Reading a nanobody's interface with YosR

YosR is a small thioredoxin-like protein derived from the prophage SPBc2. The site considered here combines a short helix with several neighbouring loops, and the binder is a nanobody of 117 residues.

The target sequence: MKVQVLTTPGCSTCNTLEKMLEKLGIHYDLIDVTEEPEFLEKYPIFTAPGLVIDDKLEFVGIPKLVELEKKLSK

The starting nanobody: QLQLVESGGGLVQAGGSLRLSCTASGSANYMGWFRQGPGKEREFVAVIFFDKDSTYYVDSVKGRFTISRDNAKNTLYLQMNSLKSEDTAVYYCAAAALDGDSFFDYWGKGTRVTVSS

The two are predicted to dock like this:
Amino acid sequence: MKVQVLTTPGCSTCNTLEKMLEKLGIHYDLIDVTEEPEFLEKYPIFTAPGLVIDDKLEFVGIPKLVELEKKLSK
Amino acid sequence: QLQLVESGGGLVQAGGSLRLSCTASGSANYMGWFRQGPGKEREFVAVIFFDKDSTYYVDSVKGRFTISRDNAKNTLYLQMNSLKSEDTAVYYCAAAALDGDSFFDYWGKGTRVTVSS
């Protein structure tokens, strides 16, 4: 399972999502769109953070914990 | 609070050129252009990152559009060459705040571009 967090510099809500994933023991990659701008084209996203799971944009912003757990389980 | 004012839109024949401008009232981390065609959702066009002096474009405009900035005038440009009917849209200037929680925090009201055949 590939988990990527789409961020921008200075994004405090992105830190919140990172803490949620860390508490769940989920490994994730941080994608800074200023370093990897192809993600702005690839995903229809304007609000940070974006949560991409297995190359699919699953959440925008901070998801509810129960919805996040459901998506991350099999 | 950042204000963005676009200008330069209009009617142009296919194959023609047009230059859009966007004047910003203050500083941004990076700026870009989006567009919304008839019956379509708003889509990314181009971005310029000021710290890196680097640019990125959607595939459909690569080689035809050039994004640039005049730092002295706080003005963002989009040079559009070899225009096609598919480029017909309202074009929006967008900017990221230095400390914002969005990929683009501020938006202009848009300028209309119509490409006739």
């Amino acid at each position: 399972m590939k988990v990527q967090v789409l961020t921008t510099p200075g994004c405090s809500t992105c830190n919140t999502l990172e803490k949620m994933l860390e508490k769940l023991g989920i490994h994730y990659d941080l994608i800074d769109v200023t370093e990897e701008p192809e993600f702005l084209e690839k995903y229809p996203i304007f609000t940070a953070p974006g949560l991409v799971i297995d190359d699919k944009l699953e959440f925008v912003g901070i998801p509810k914990l129960v919805e996040l757990e459901k998506k991350l389980s099999k | 609070q950042l204000q963005l004012v676009e200008s330069g839109g209009g009617l142009v024949q296919a194959g023609g050129s047009l230059r859009l401008s966007c004047t910003a009232s203050g500083s941004a981390n990076y700026m870009g252009w989006f567009r919304q065609g008839p019956g379509k959702e708003r889509e990314f066009v181009a971005v310029i990152f000021f710290d890196k002096d680097s640019t990125y474009y959607v595939d459909s405009v690569k080689g035809r559009f050039t994004i640039s900035r005049d730092n002295a005038k706080n003005t963002l440009y989009l040079q559009m060459n070899s225009l096609k009917s598919e480029d017909t849209a309202v074009y929006y200037c967008a900017a990221a705040a230095l400390d914002g929680d969005s990929f683009f925090d501020y938006w202009g009201k848009g300028t209309r571009v119509t490409v006739s055949s």

Residues are numbered sequentially along each chain, with no antibody numbering scheme. Every structure and outcome below is computed, and none has been confirmed by experiment.

The target's helix presents Pro37, Glu38, Leu40 and Glu41. Nearby lie the stretches from Thr8 to Ser12, Val33 to Glu35 and Ile45 to Ala48. In the starting design, the binder's Phe44, Phe49 and Tyr56 lie against the helix, its Phe34, Arg42 and Trp107 gather around target Phe46, and its third antigen-binding loop, CDR3, reaches between the target's loops. Each mutant is made from the best design so far and compared with it.

Should we expect S102D and F103L together to leave binding intact, or change it? They are predicted to change it for the better. In CDR3, Ser102 only grazes the target, whereas Asp102 rests against target Thr47 and hydrogen bonds to it and to the backbone of Ala48. Leu103 fills much the same mostly nonpolar patch as phenylalanine, though less widely, and the binder's Tyr30 loses its hydrogen bond to target Thr8. This mutant alone cannot divide the credit, and both substitutions are carried forward.

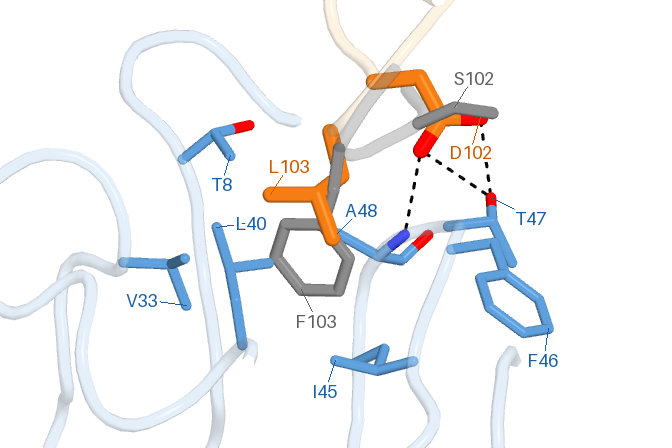
F103L and S102D among target residues including Thr8, Phe46, Thr47 and Ala48, with old side chains in gray, new ones in orange and target residues in blue. Each close-up shows one of several predicted models, with close polar atoms joined by dashes; the discussion ignores those that don't recur across predictions.

Would a mutant with F49T and D102T outcompete the best design so far? No, it is predicted to lose badly. The binder's Phe49 normally covers target Thr34 and Pro37, while its Asp102 bonds to target Thr47 and Ala48. Threonine offers neither a broad ring nor a charge, but the mutant cannot be placed reliably, so the cause remains a guess.

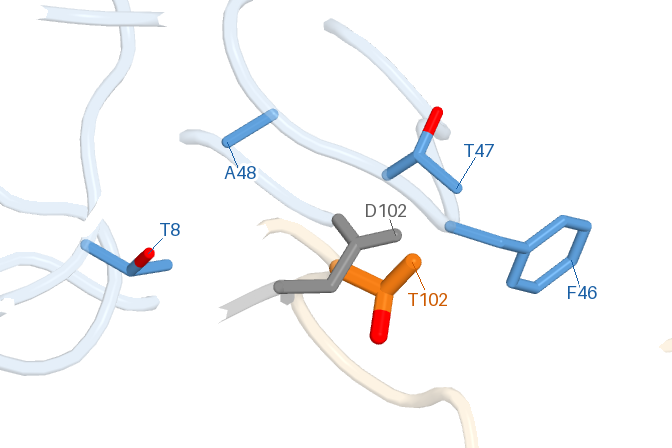
D102T beside target Thr8, Phe46, Thr47 and Ala48.

What happens to affinity when Y56I is introduced? Predicted affinity falls. The binder's Tyr56 lies over target Pro37 and Glu38 and hydrogen bonds to Glu41. An isoleucine side chain has no flat face and cannot make that bond, which may explain the loss, although the modelling gives no trustworthy bound arrangement for it.

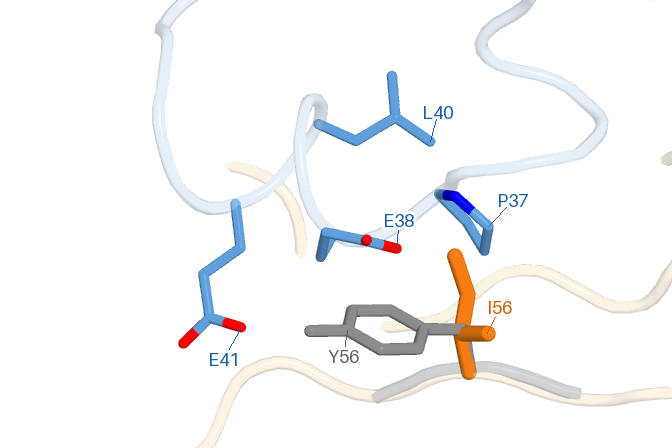
Y56I, laid onto the earlier design's pose, with target Pro37, Glu38, Leu40 and Glu41.

Does the binder attach better after D101W? No, it is expected to attach less well. Asp101 in CDR3 hydrogen bonds to target Ser12, while tryptophan merely brushes target Cys11. The large ring seems to give up a polar contact without finding a surface to cover.

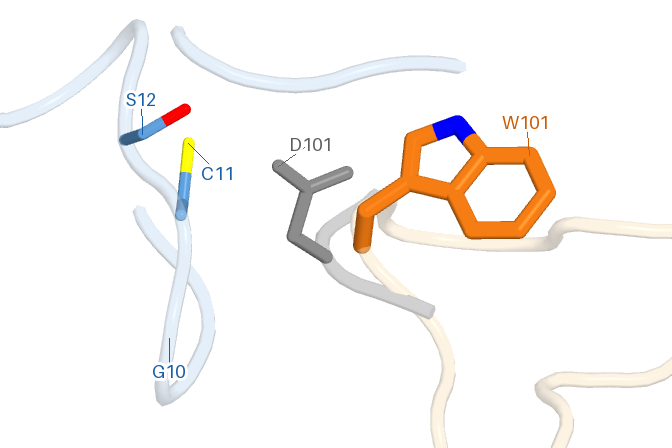
D101W near target Gly10, Cys11 and Ser12.

Would L103M hurt the binder's grip? No, modelled binding holds about steady. Methionine keeps leucine's contacts with target Thr8, Val33 and Ile45 through Ala48, and also reaches Leu6. A flexible nonpolar chain apparently suits this patch, but the extra reach brings no clear gain, so leucine stays.

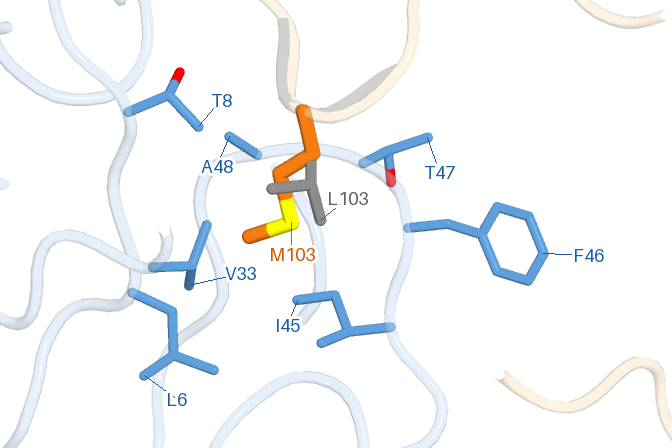
L103M with target Leu6, Thr8, Val33 and Ile45 through Ala48.

Is A96K positive, negative or null for affinity? Positive, by the prediction. Ala96, near the start of CDR3, makes no consistent contact with the target. Lysine is long enough to hydrogen bond to the backbone of target Pro9, whose carbonyl is a natural partner for an amino group. The bond from binder Tyr30 to target Thr8 also returns, while that from binder Asp102 to target Thr47 goes. The added reach plausibly drives the gain, and Lys96 is kept.

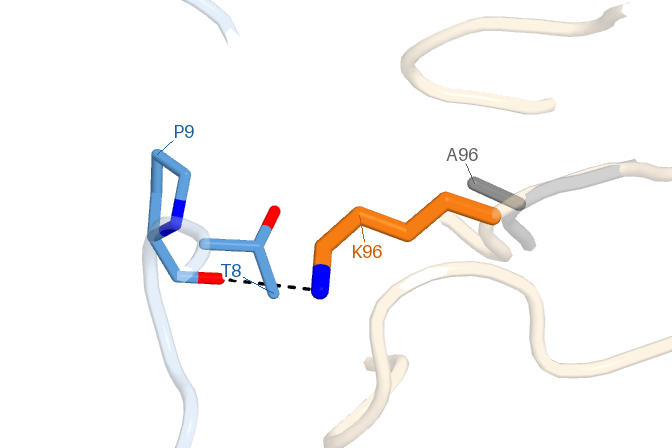
A96K beside target Thr8 and Pro9.

Should Y30F with L103F leave binding as it is, or shift it? The computed shift is for the worse. Without its hydroxyl, binder residue 30 still touches target Thr34 but cannot bond to Thr8. The binder's Phe103 extends to target Leu6 and Thr7 and adds a backbone hydrogen bond with Phe46, yet its Lys96 lets go of target Pro9. The lost bonds may outweigh the additions, though neither substitution is tested alone here.

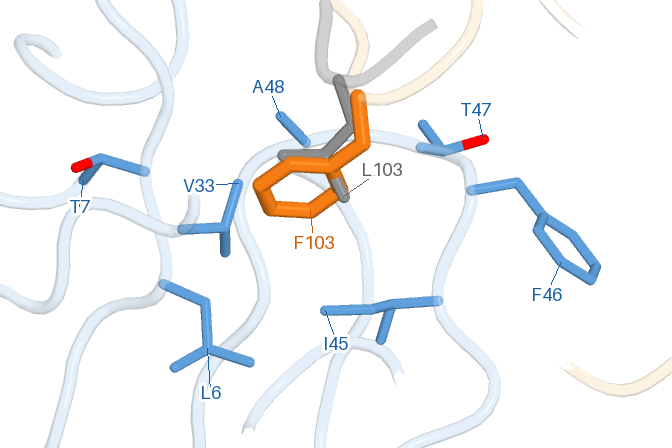
L103F with target Leu6, Thr7, Val33 and Ile45 through Ala48.

Would the L103V mutant beat the best design so far to the target? No, it would be expected to lose. The shorter valine no longer reaches target Val33. New backbone hydrogen bonds form, but the binder's Tyr30, Lys96 and Asp102 lose their bonds to target Thr8, Pro9 and Ala48, respectively. A side chain that branches close to the backbone may seat the loop differently.

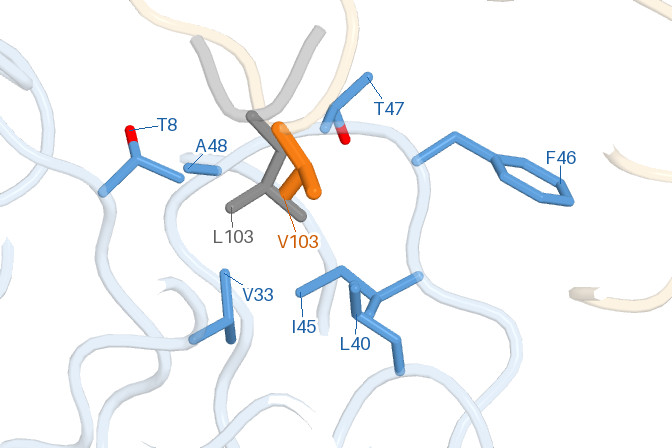
L103V with target Thr8, Val33, Leu40 and Ile45 through Ala48.

What becomes of affinity with Y56H and L103P? It falls sharply in the prediction. The binder's His56 retains tyrosine's contacts with target Pro37, Glu38 and Glu41. Its Pro103 loses touch with target Val33 and Phe46, and its Tyr30 and Lys96 lose their hydrogen bonds, although Asp101 gains some. Proline's rigid backbone could distort CDR3, but histidine may share the blame.

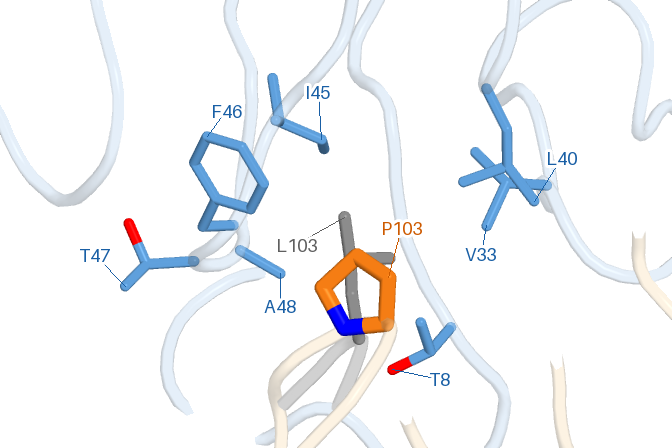
L103P with target Thr8, Val33, Leu40 and Ile45 through Ala48.

After F49Y and L103I, does the binder hold the target better than before? No, it is predicted to hold far less well. No dependable complex emerges, so there are no new contacts to read. Tyrosine adds a hydroxyl to the ring that meets target Thr34 and Pro37, and isoleucine moves a branch point within the patch around target Val33 and Ile45. Either could spoil a close fit.

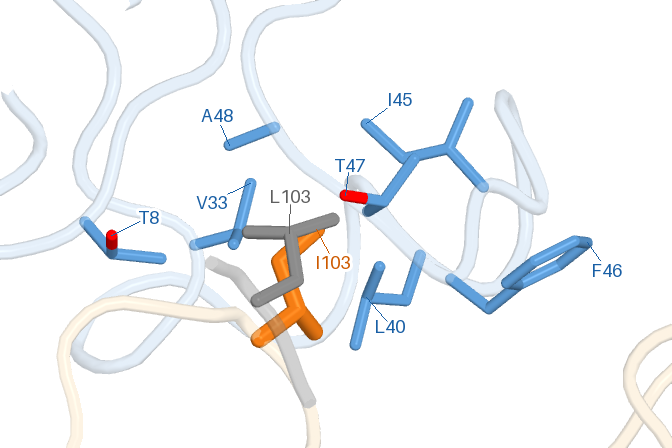
L103I with target Thr8, Val33, Leu40 and Ile45 through Ala48.

Would D101N with D102S loosen the binder's grip? Yes, the pair weakens modelled binding. Asn101 keeps the hydrogen bond to target Ser12 and adds one to its backbone. Ser102 still leans on target Thr47 but loses the bond to the Ala48 backbone. That loss is a plausible cause, though the mutant also removes both negative charges at once.

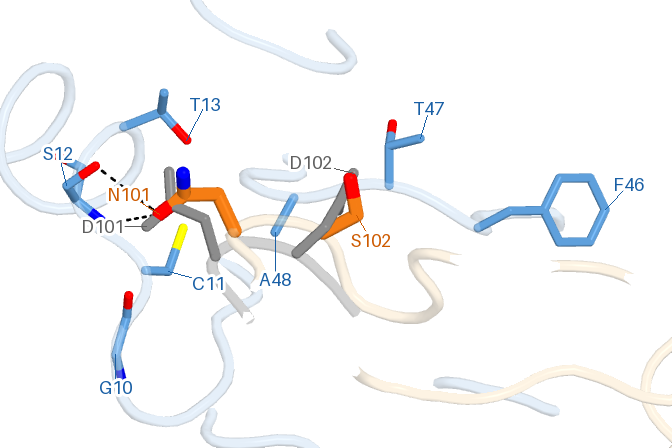
D101N and D102S with target Gly10 through Thr13 and Phe46 through Ala48.

How does F104W rate for affinity: positive, negative or null? Most likely positive, as computed. The binder's Phe104 touches target Leu40, whereas the larger tryptophan settles against target Phe46. Next door, binder Leu103 picks up target Leu40 while leaving Val33 and Ala48, and binder Asp102 regains its bond to target Thr47. Pairing aromatic rings may help, as may the resettled loop. Trp104 joins the best design so far.

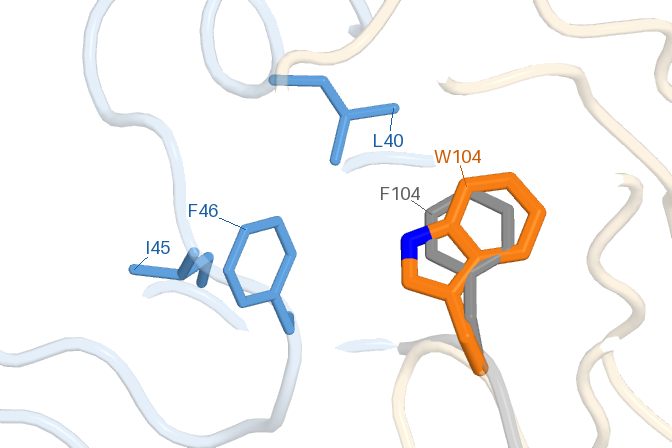
F104W beside target Leu40, Ile45 and Phe46.

Should we expect L103F on its own to preserve binding, or alter it? Predicted binding is essentially preserved. Phenylalanine adds contacts with target Leu6, Thr7, Val33 and Ala48 and a backbone bond with Phe46, while binder Asp102 loses its bond to target Thr47. A wider footprint is evidently not always a better one, and leucine stays. The tie also hints that Y30F was the costly half of the earlier pair, though the background has since changed.

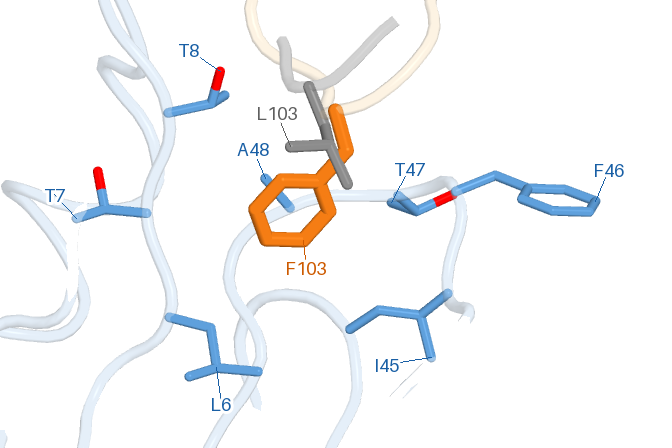
L103F with target Leu6 through Thr8 and Ile45 through Ala48.

Would a mutant carrying F49M and Y56H win a contest with the best design so far? No, the prediction puts it far behind. The binder's Met49 keeps target Pro37 but loses Thr34, and its Phe44 comes away from target Leu40. Binder His56 still meets the helix and bonds to target Glu41. Thinner cover over this surface may be responsible, but both mutants containing His56 fare very poorly, so methionine cannot be singled out.

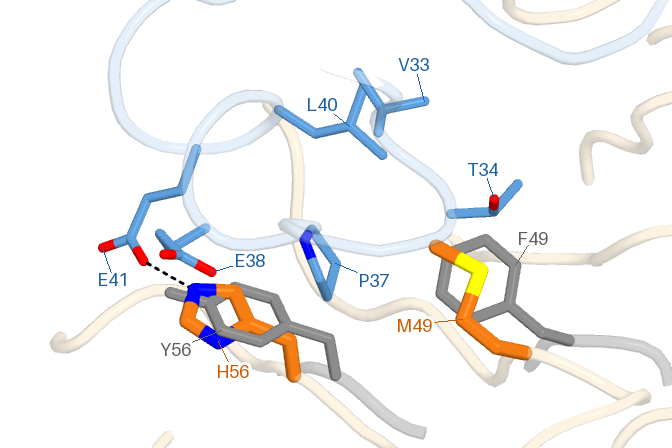
Y56H and F49M with target Val33, Thr34, Pro37, Glu38, Leu40 and Glu41.

What does D102S alone do to affinity? Computed affinity drops. Aspartate hydrogen bonds to target Thr47 and the Ala48 backbone, while serine only skims that loop. The binder's Arg42 and Trp104 also lose contact with target Phe46. This isolates the value of Asp102, whose carboxylate probably anchors CDR3 by accepting hydrogen bonds that serine is too short to make.

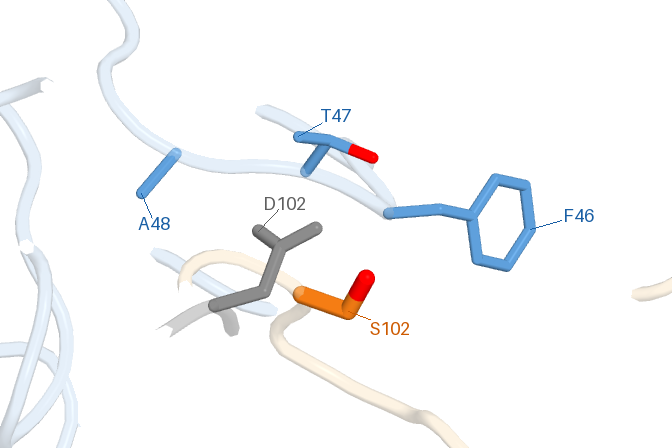
D102S beside target Phe46, Thr47 and Ala48.

Does the binder attach more firmly with L103I alone? No, its modelled attachment is weaker. Isoleucine gains target Val33 and Ala48 but gives up Leu40, Phe46 and Thr47. Since it is the same size as leucine, shape is the likely issue: like valine, it branches right beside the backbone.

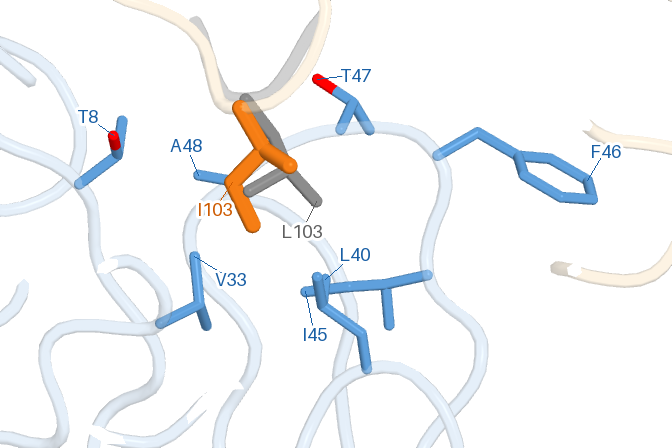
L103I among target Thr8, Val33, Leu40 and Ile45 through Ala48.

Would G100F harm the binder's hold on the target? Yes, it is predicted to weaken binding greatly. Glycine and phenylalanine alike make only glancing contact with target Pro9 and Gly10, so direct contacts do not explain it. Elsewhere, the binder's Tyr30, Lys96 and Asp102 lose bonds to target Thr8, Pro9 and Thr47. Glycine may permit a CDR3 shape that a bulky residue cannot adopt.

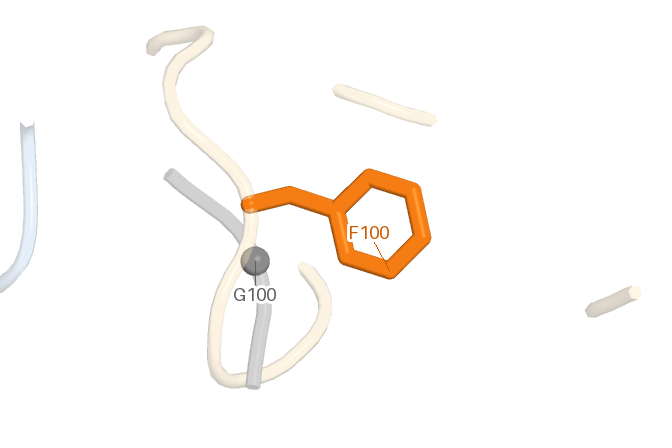
G100F, with no target residue close enough to be drawn.

Would you rate D101E as positive, negative or null for affinity? Null, going by the prediction. Glutamate is longer than aspartate but keeps both the charge and the hydrogen bond to target Ser12, which may be all this position needs. The binder's Lys96 loses a contact with target Thr8 at no clear cost, and Asp101 is retained.

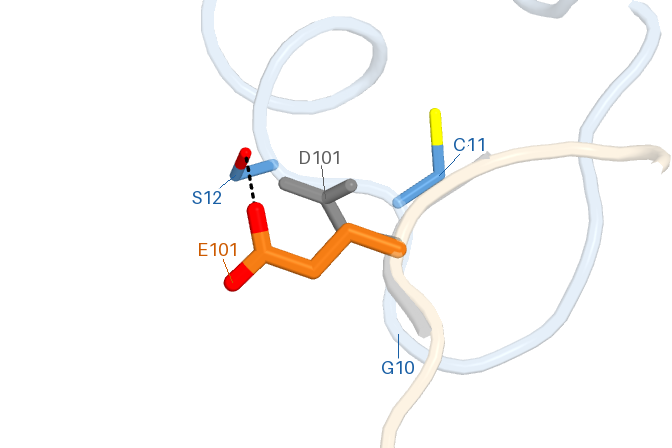
D101E near target Gly10, Cys11 and Ser12.

The best design overall carries A96K, S102D, F103L and F104W. It is predicted to bind far better than the starting design, and its interface is modelled with confidence.

Its sequence: QLQLVESGGGLVQAGGSLRLSCTASGSANYMGWFRQGPGKEREFVAVIFFDKDSTYYVDSVKGRFTISRDNAKNTLYLQMNSLKSEDTAVYYCAAKALDGDDLWDYWGKGTRVTVSS

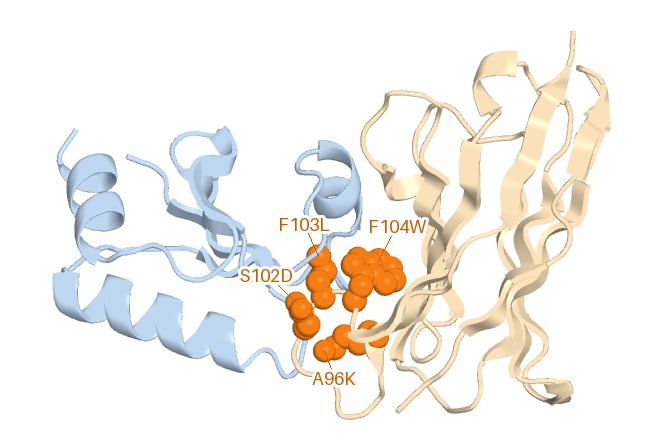
The whole final complex, with the target in pale blue, the binder in pale orange and the side chains that differ from the start as orange spheres.

The predictions favor a binder that covers the target's nonpolar surfaces with aromatic rings. Around target Phe46, that means tryptophan at binder position 104, alongside Phe34, Arg42 and Trp107. Over target Thr34 and the helix, it means keeping Tyr56 and probably Phe49, which is only ever replaced together with another residue, always at a large cost. The binder's Phe44 on target Leu40 and its Lys52 salt bridge to target Glu35 also belong to the interface, but no mutant tests them.

In CDR3, the predictions favor polar side chains that can reach their partners: lysine at 96 for the backbone of target Pro9, aspartate or glutamate at 101 for target Ser12, and aspartate at 102 for target Thr47 and Ala48. Outside that loop, the binder's Tyr30 probably helps through its bond to target Thr8. Position 103 calls for a sizeable nonpolar side chain, with leucine, methionine and phenylalanine doing about equally well. The choices to avoid in the binder are valine, isoleucine and probably proline at 103, serine at 102, isoleucine and possibly histidine at 56, and a bulky ring in place of Gly100 or Asp101.